User: How can an antibody grip a site that mixes proline-rich loop, exposed backbone and charged helical residues? The target is a DUF2849 domain-containing protein from Ferrovibrio, and the binder is an Fv.

Target: MAKAPKLNSQPQIVTANDLRSGDTVYLTVTGGWTRRIAEAAVVANVEAGAALLAEAEAQAKQNIVVAPYLIPVDASVTPPKPIQYREVLRAEGPSTETRPAA

Starting Fv: VH: QVQLVQSGAEVKKPGASVKVSCKASGYTFTFSAIHWVRQAPGQGLEWMGRIAFGAPLIKYAPRLQDRVTMTRDTSTSTVYMELSSLRSEDTAVYYCARVDFLYGYSLDYWGQGTTVTVSS VL: DVVMTQSPLSLPVTLGQPASISCKSSQSLLNYLGGNTLNWFQQRPGQSPRRLIYEASNRDSGVPDRFSGSGSGTDFTLKISRVEAEDVGVYYCMQNLLLPYTFGQGTRLEIK

Reply: Prolines offer nonpolar surface, while backbone groups and charges need polar partners when water is displaced. All binding effects here are estimated from modeled structures, and neither the structures nor the effects have been checked experimentally. Numbering is sequential along each chain, and each round is compared with the template, the best design so far.

User: What does heavy F31G do?

Reply: It is predicted to improve binding and enters the template. The CDR-H1 phenylalanine rests against target V29, which glycine only grazes. Reduced contact does not explain the gain, though the ring may cost more to accommodate than it returns.

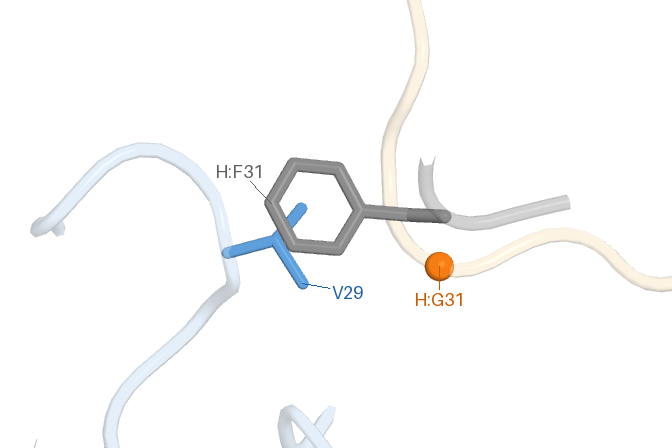
Heavy F31G beside target V29, with the old binder laid onto the new pose, the old side chain gray, the new residue orange and the target blue. Only one of the repeated predictions is pictured each time, with dashes for its possible hydrogen bonds; only those that persist from model to model count as bonds in the text.

User: What about heavy G54L with heavy F101Y?

Reply: Predicted binding is essentially unchanged, so the template stays. Leucine gives CDR-H2 a contact with target V43 where glycine has no steady partner. In CDR-H3, either aromatic ring only brushes target A38 and E39. Added contact need not mean a better design.

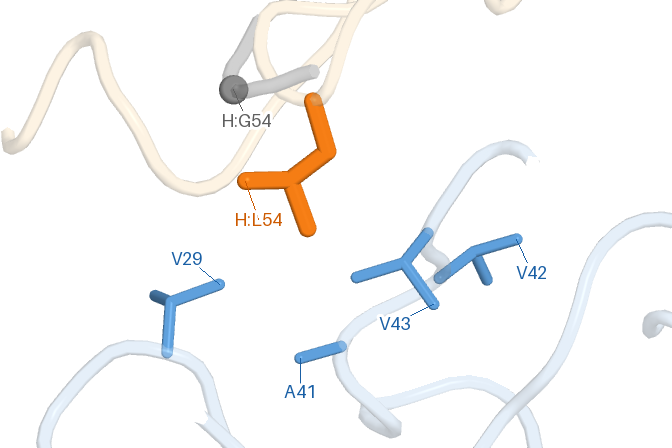
Heavy G54L with target V29, A41, V42 and V43.

User: And heavy R50P with heavy L57I?

Reply: The pair scores far below the template. In CDR-H2, arginine's hydrogen bond to the target A75 backbone disappears, as does leucine's packing against target P11, V42 and A44. Heavy P56 gains target A44, but heavy Y103 loses target A102 and light Y32 loses target P82. Proline or the β-branched isoleucine could distort the loop, and their effects cannot be separated.

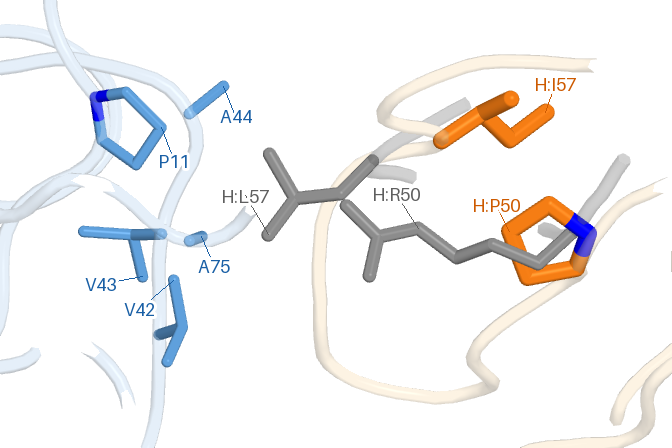
Heavy R50P and L57I with target P11, V42, V43, A44 and A75.

User: How does heavy R50K fare alongside heavy Y103R?

Reply: Predicted binding is much weaker. Lysine keeps the charge but loses the bond to target A75, perhaps lacking arginine's reach and geometry. In CDR-H3, tyrosine lies against target A101 and A102, whereas arginine just skims the latter. Either loss could matter.

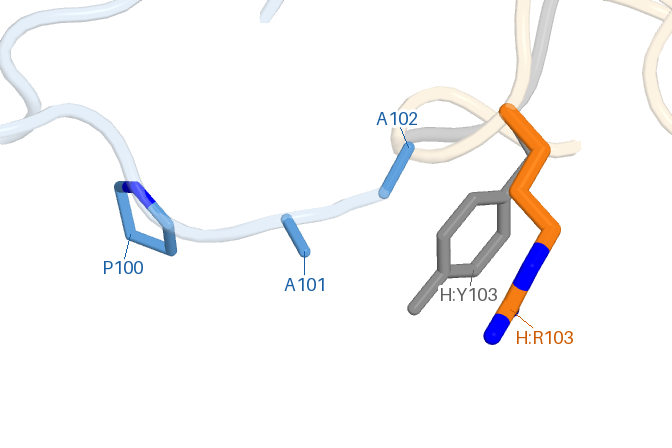
Heavy Y103R with target P100, A101 and A102.

User: What happens with light Y32T?

Reply: It is expected to reduce affinity sharply. The CDR-L1 tyrosine spreads across target P79, P80, K81, P82 and V88 and hydrogen-bonds to the P80 backbone. With threonine, no reliable bound arrangement emerges. Aromatic faces sit well on proline rings, and threonine is probably too small to cover this patch.

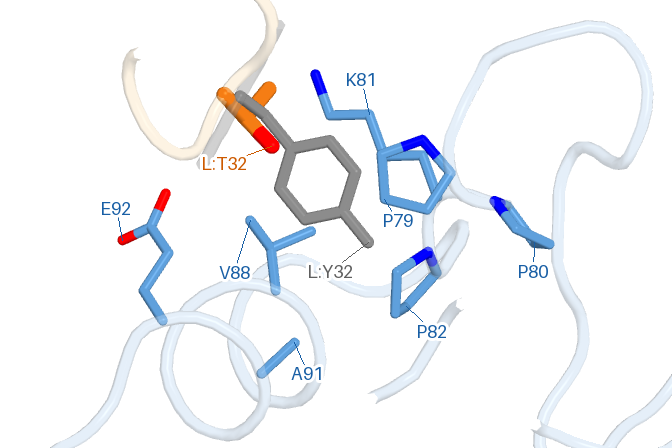
Light Y32T laid onto the earlier pose, with target P79, P80, K81, P82, V88, A91 and E92.

User: And light T37Y?

Reply: This variant badly underperforms in silico. The CDR-L1 threonine fits against target T78, while the tyrosine variant cannot be placed with confidence. A plausible reading is that the space is too tight for a ring.

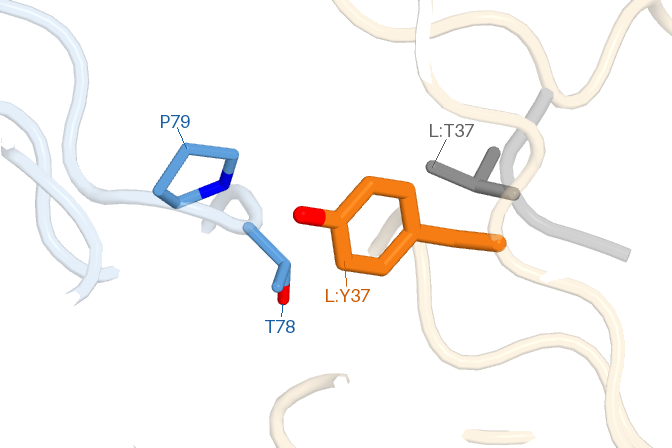
Light T37Y with target T78 and P79.

User: What is the effect of light L99F?

Reply: The replacement is predicted to impair binding. Both CDR-L3 side chains contact target S76, but the backbone-to-backbone hydrogen bond there is lost. Heavy R50 also loses its bond to target A75, and heavy L102 and Y103 lose their packing against target E39 and A102, respectively. The larger ring may shift the whole Fv.

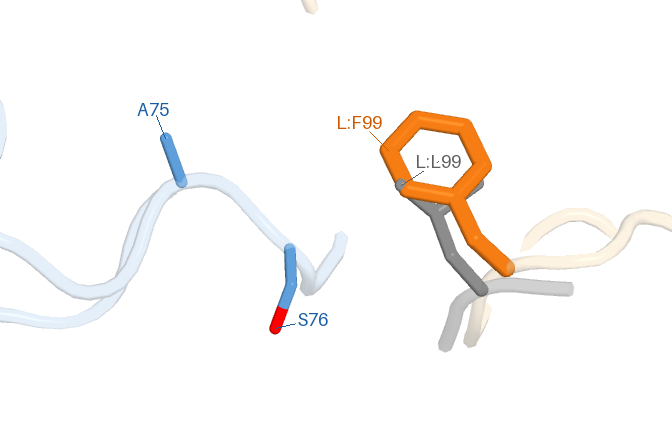
Light L99F with target A75 and S76.

User: What about heavy G54L with light Y101W?

Reply: Together they are expected to enhance affinity, and both join the template. Leucine lightly touches target V29 and L52, where glycine has no steady contact. In CDR-L3, tryptophan grazes target T78 just as tyrosine does. These marginal contacts do not explain the gain. The neutral result of heavy G54L in its earlier pairing hints at a role for tryptophan, but neither replacement is isolated.

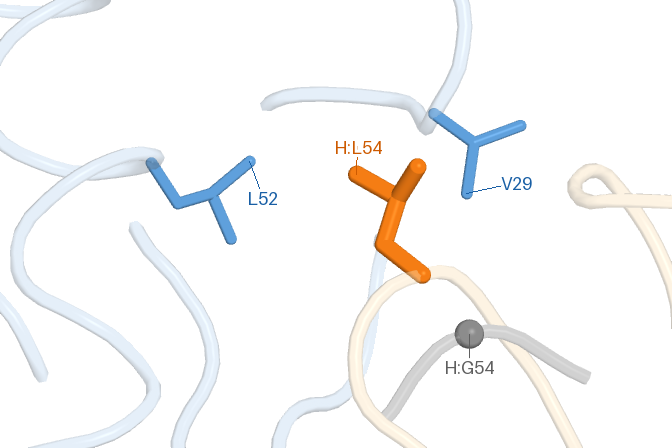
Heavy G54L with target V29 and L52.

User: How do heavy L54N and heavy V99I compare with that template?

Reply: They score far below it. Asparagine exchanges leucine's faint contacts with target V29 and L52 for faint ones with target V29, V42 and V43. Heavy position 99, in CDR-H3, has no steady target contact either way. The contacts leave the cause open: an amide may be poorly suited among valines, or isoleucine may crowd the antibody internally.

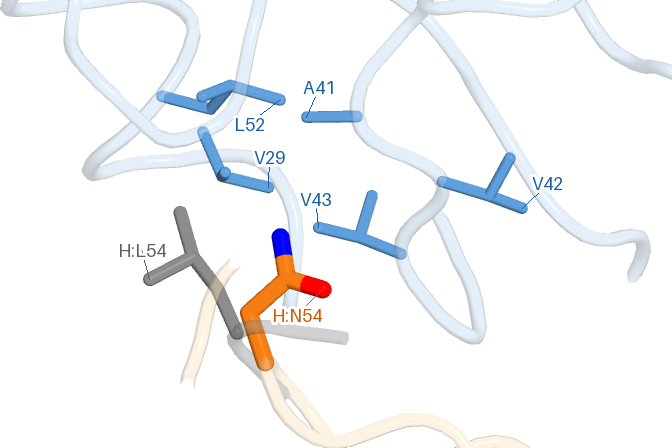
Heavy L54N with target V29, A41, V42, V43 and L52.

User: What does light Y32M give?

Reply: Far weaker predicted binding. Tyrosine's seat on target P79 through P82 and V88 gives way to an uncertain pose. Methionine is sizeable and nonpolar but has neither ring nor hydroxyl. Taken with the threonine round, this suggests that neither greasiness nor a hydroxyl alone is enough.

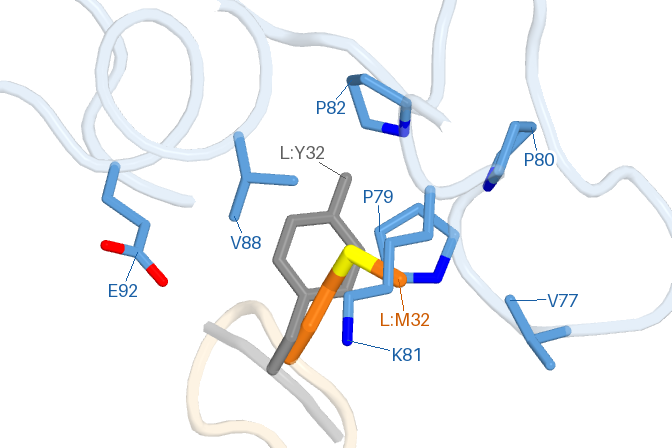
Light Y32M laid onto the earlier pose, with target V77, P79, P80, K81, P82, V88 and E92.

User: And heavy L102D with light L98Q?

Reply: This pair is expected to reduce affinity. The CDR-H3 leucine leans on target E39 and hydrogen-bonds through its backbone to target R36. Aspartate loses both interactions and puts a negative charge near that glutamate. In CDR-L3, leucine's packing with target V77 becomes glutamine's glancing contact with target S76 and V77. Repulsion and lost nonpolar contact may both contribute.

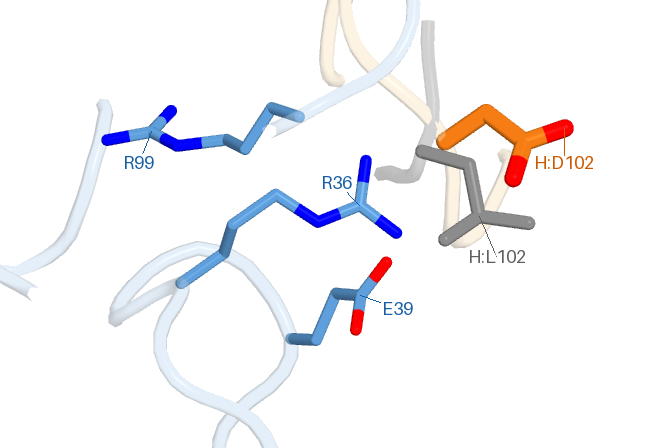
Heavy L102D with target R36, E39 and R99.

User: How does heavy P56L fare?

Reply: It underperforms the template in silico. The CDR-H2 proline only brushes target A44, and leucine finds no steady partner. Heavy L57 also loses target A44, while heavy Y105 loses target A38. Proline's restricted backbone may therefore help position its neighbors.

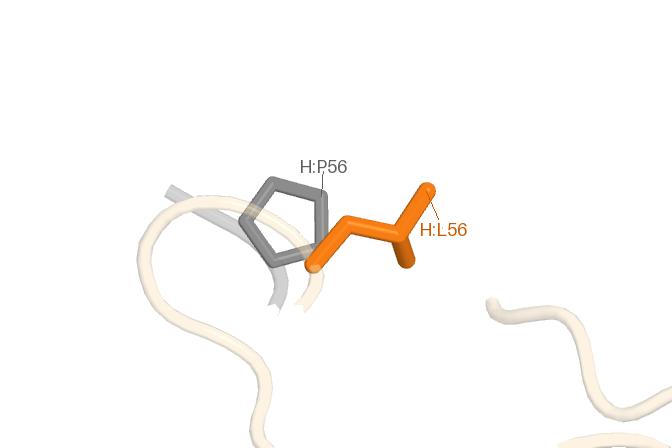
Heavy P56L, with no target residue close enough to be drawn.

User: What about light N96R?

Reply: It is predicted to impair binding severely. The CDR-L3 asparagine makes a backbone hydrogen bond to target T78, and the arginine variant has no dependable pose. Arginine has the same backbone atoms, so its length or charge presumably disrupts the close approach.

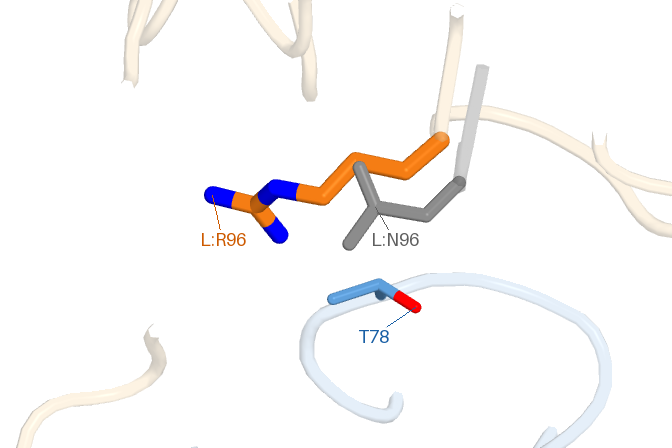
Light N96R with target T78.

User: What follows from heavy T30V with heavy F53I?

Reply: The pair scores about level with the template and is not carried forward. In CDR-H1, threonine and valine both skim target V29. In CDR-H2, isoleucine gives up phenylalanine's contact with target V42, and heavy Y103 also loses target A102. Those contacts appear dispensable in this combination.

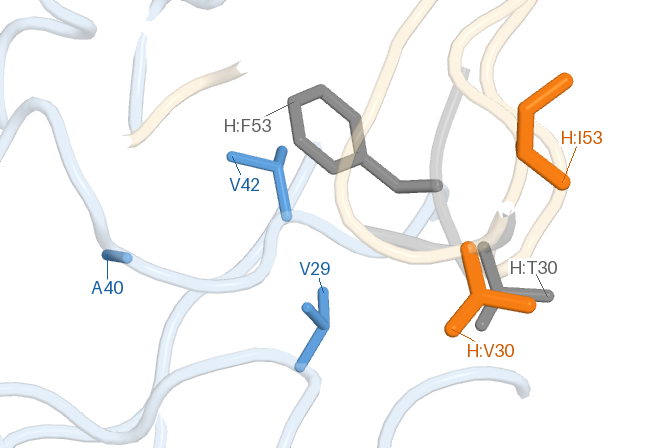
Heavy T30V and F53I with target V29, A40 and V42.

User: And light N31D?

Reply: Predicted binding is much weaker. The CDR-L1 asparagine hydrogen-bonds to the target T78 backbone and rests on target P79, while the aspartate variant yields no trustworthy complex. Despite its similar shape, aspartate lacks the amide's hydrogen-bond donor and brings a charge that may be costly to bury.

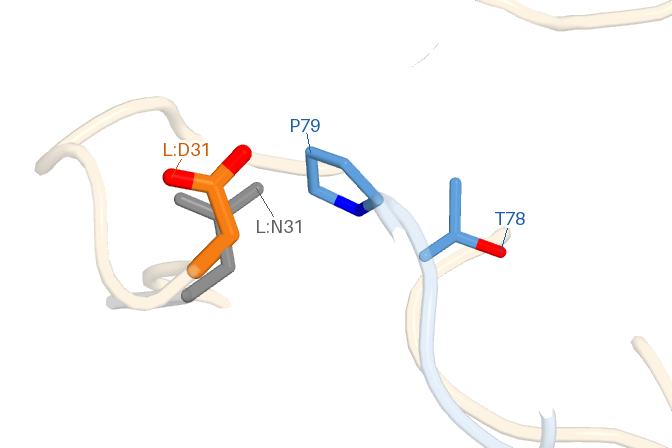
Light N31D with target T78 and P79.

User: What about heavy G31I with light L97K?

Reply: The combination scores below the template. Isoleucine restores packing against target V29, and lysine retains the CDR-L3 backbone bond to target T78, so lost contacts offer no explanation. A penalty for bulk at heavy 31 would agree with the phenylalanine result, but lysine could also be responsible.

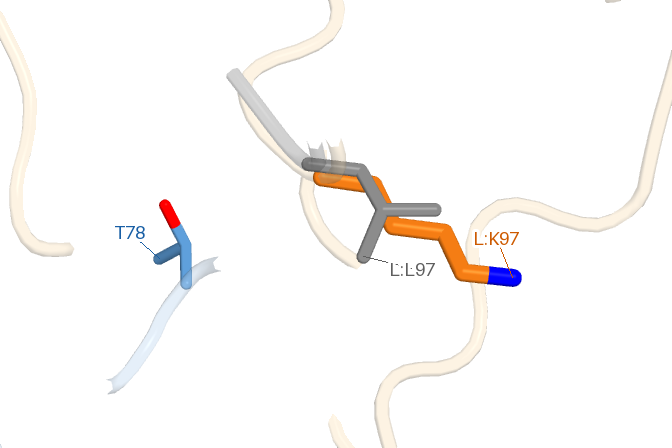
Light L97K with target T78.

User: What does light L33W do?

Reply: It is expected to reduce affinity greatly. The CDR-L1 leucine nestles against target P79 and E92, but with tryptophan the placement of the Fv becomes uncertain. The rigid indole probably needs more room than this spot offers.

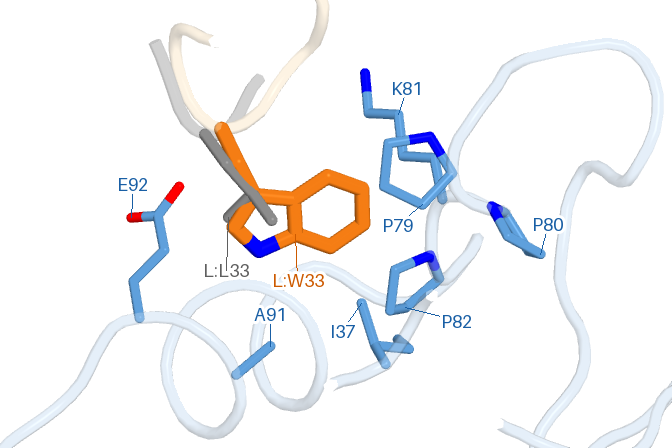
Light L33W with target I37, P79, P80, K81, P82, A91 and E92.

User: And heavy F101H?

Reply: Predicted binding stays about the same, and the template is kept. Phenylalanine grazes target R36, A38 and E39, whereas histidine hydrogen-bonds to the A38 backbone. Heavy L102 also gains a backbone bond to target R99. The new bonds may merely repay the cost of removing water from polar groups.

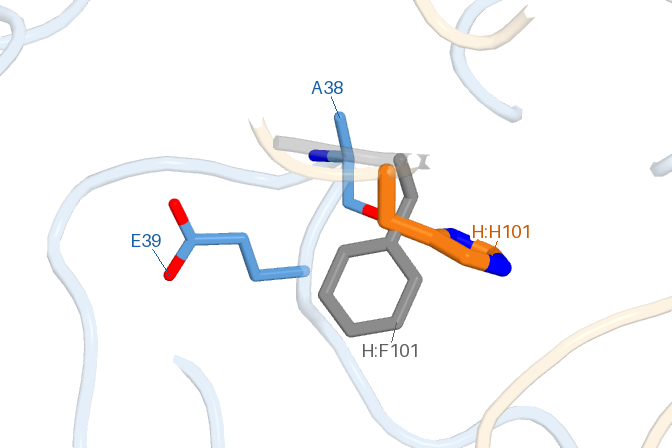
Heavy F101H with target A38 and E39.

User: Which design ranks highest overall?

Reply: The one carrying heavy F31G, heavy G54L and light Y101W. It scores far above the start, and its predicted interface is moderately confident.

Its sequence: VH: QVQLVQSGAEVKKPGASVKVSCKASGYTFTGSAIHWVRQAPGQGLEWMGRIAFLAPLIKYAPRLQDRVTMTRDTSTSTVYMELSSLRSEDTAVYYCARVDFLYGYSLDYWGQGTTVTVSS VL: DVVMTQSPLSLPVTLGQPASISCKSSQSLLNYLGGNTLNWFQQRPGQSPRRLIYEASNRDSGVPDRFSGSGSGTDFTLKISRVEAEDVGVYYCMQNLLLPWTFGQGTRLEIK

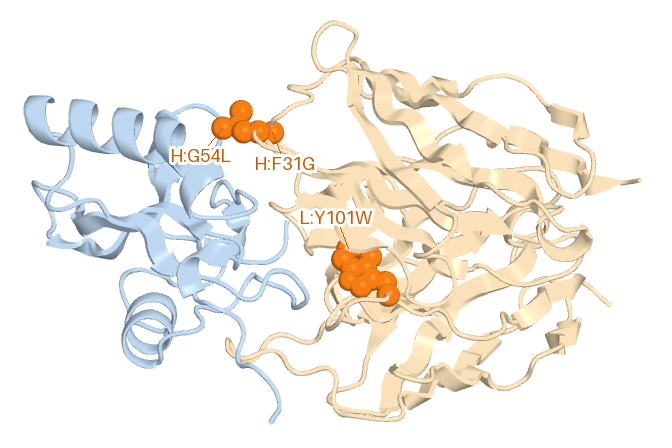
The whole final complex, with the target pale blue, the binder pale orange and side chains differing from the start as orange spheres.

User: So what does this target want from a binder?

Reply: The predictions favor a light chain closely fitted to target S76 through P82. That means tyrosine at light 32 over the prolines, a neutral amide at light 31, leucine at light 33 and a compact threonine at light 37. Light N96, L97 and L99 supply backbone hydrogen bonds and appear to need side chains that preserve that approach.

On the heavy chain, they favor R50 reaching the target A75 backbone, P56 supporting L57 against a nonpolar patch, and uncharged L102 beside target E39. Of these, only the proline is examined alone. Glycine is preferred at heavy 31, and heavy L54 and light W101 are favored as a pair.

They argue against larger rings at light 33, 37 and 99, charge at light 31 or 96, and probably an acid near target E39. Extra packing or hydrogen bonds elsewhere do not reliably raise predicted affinity, so preserving the fit around the target's proline-rich loop comes first.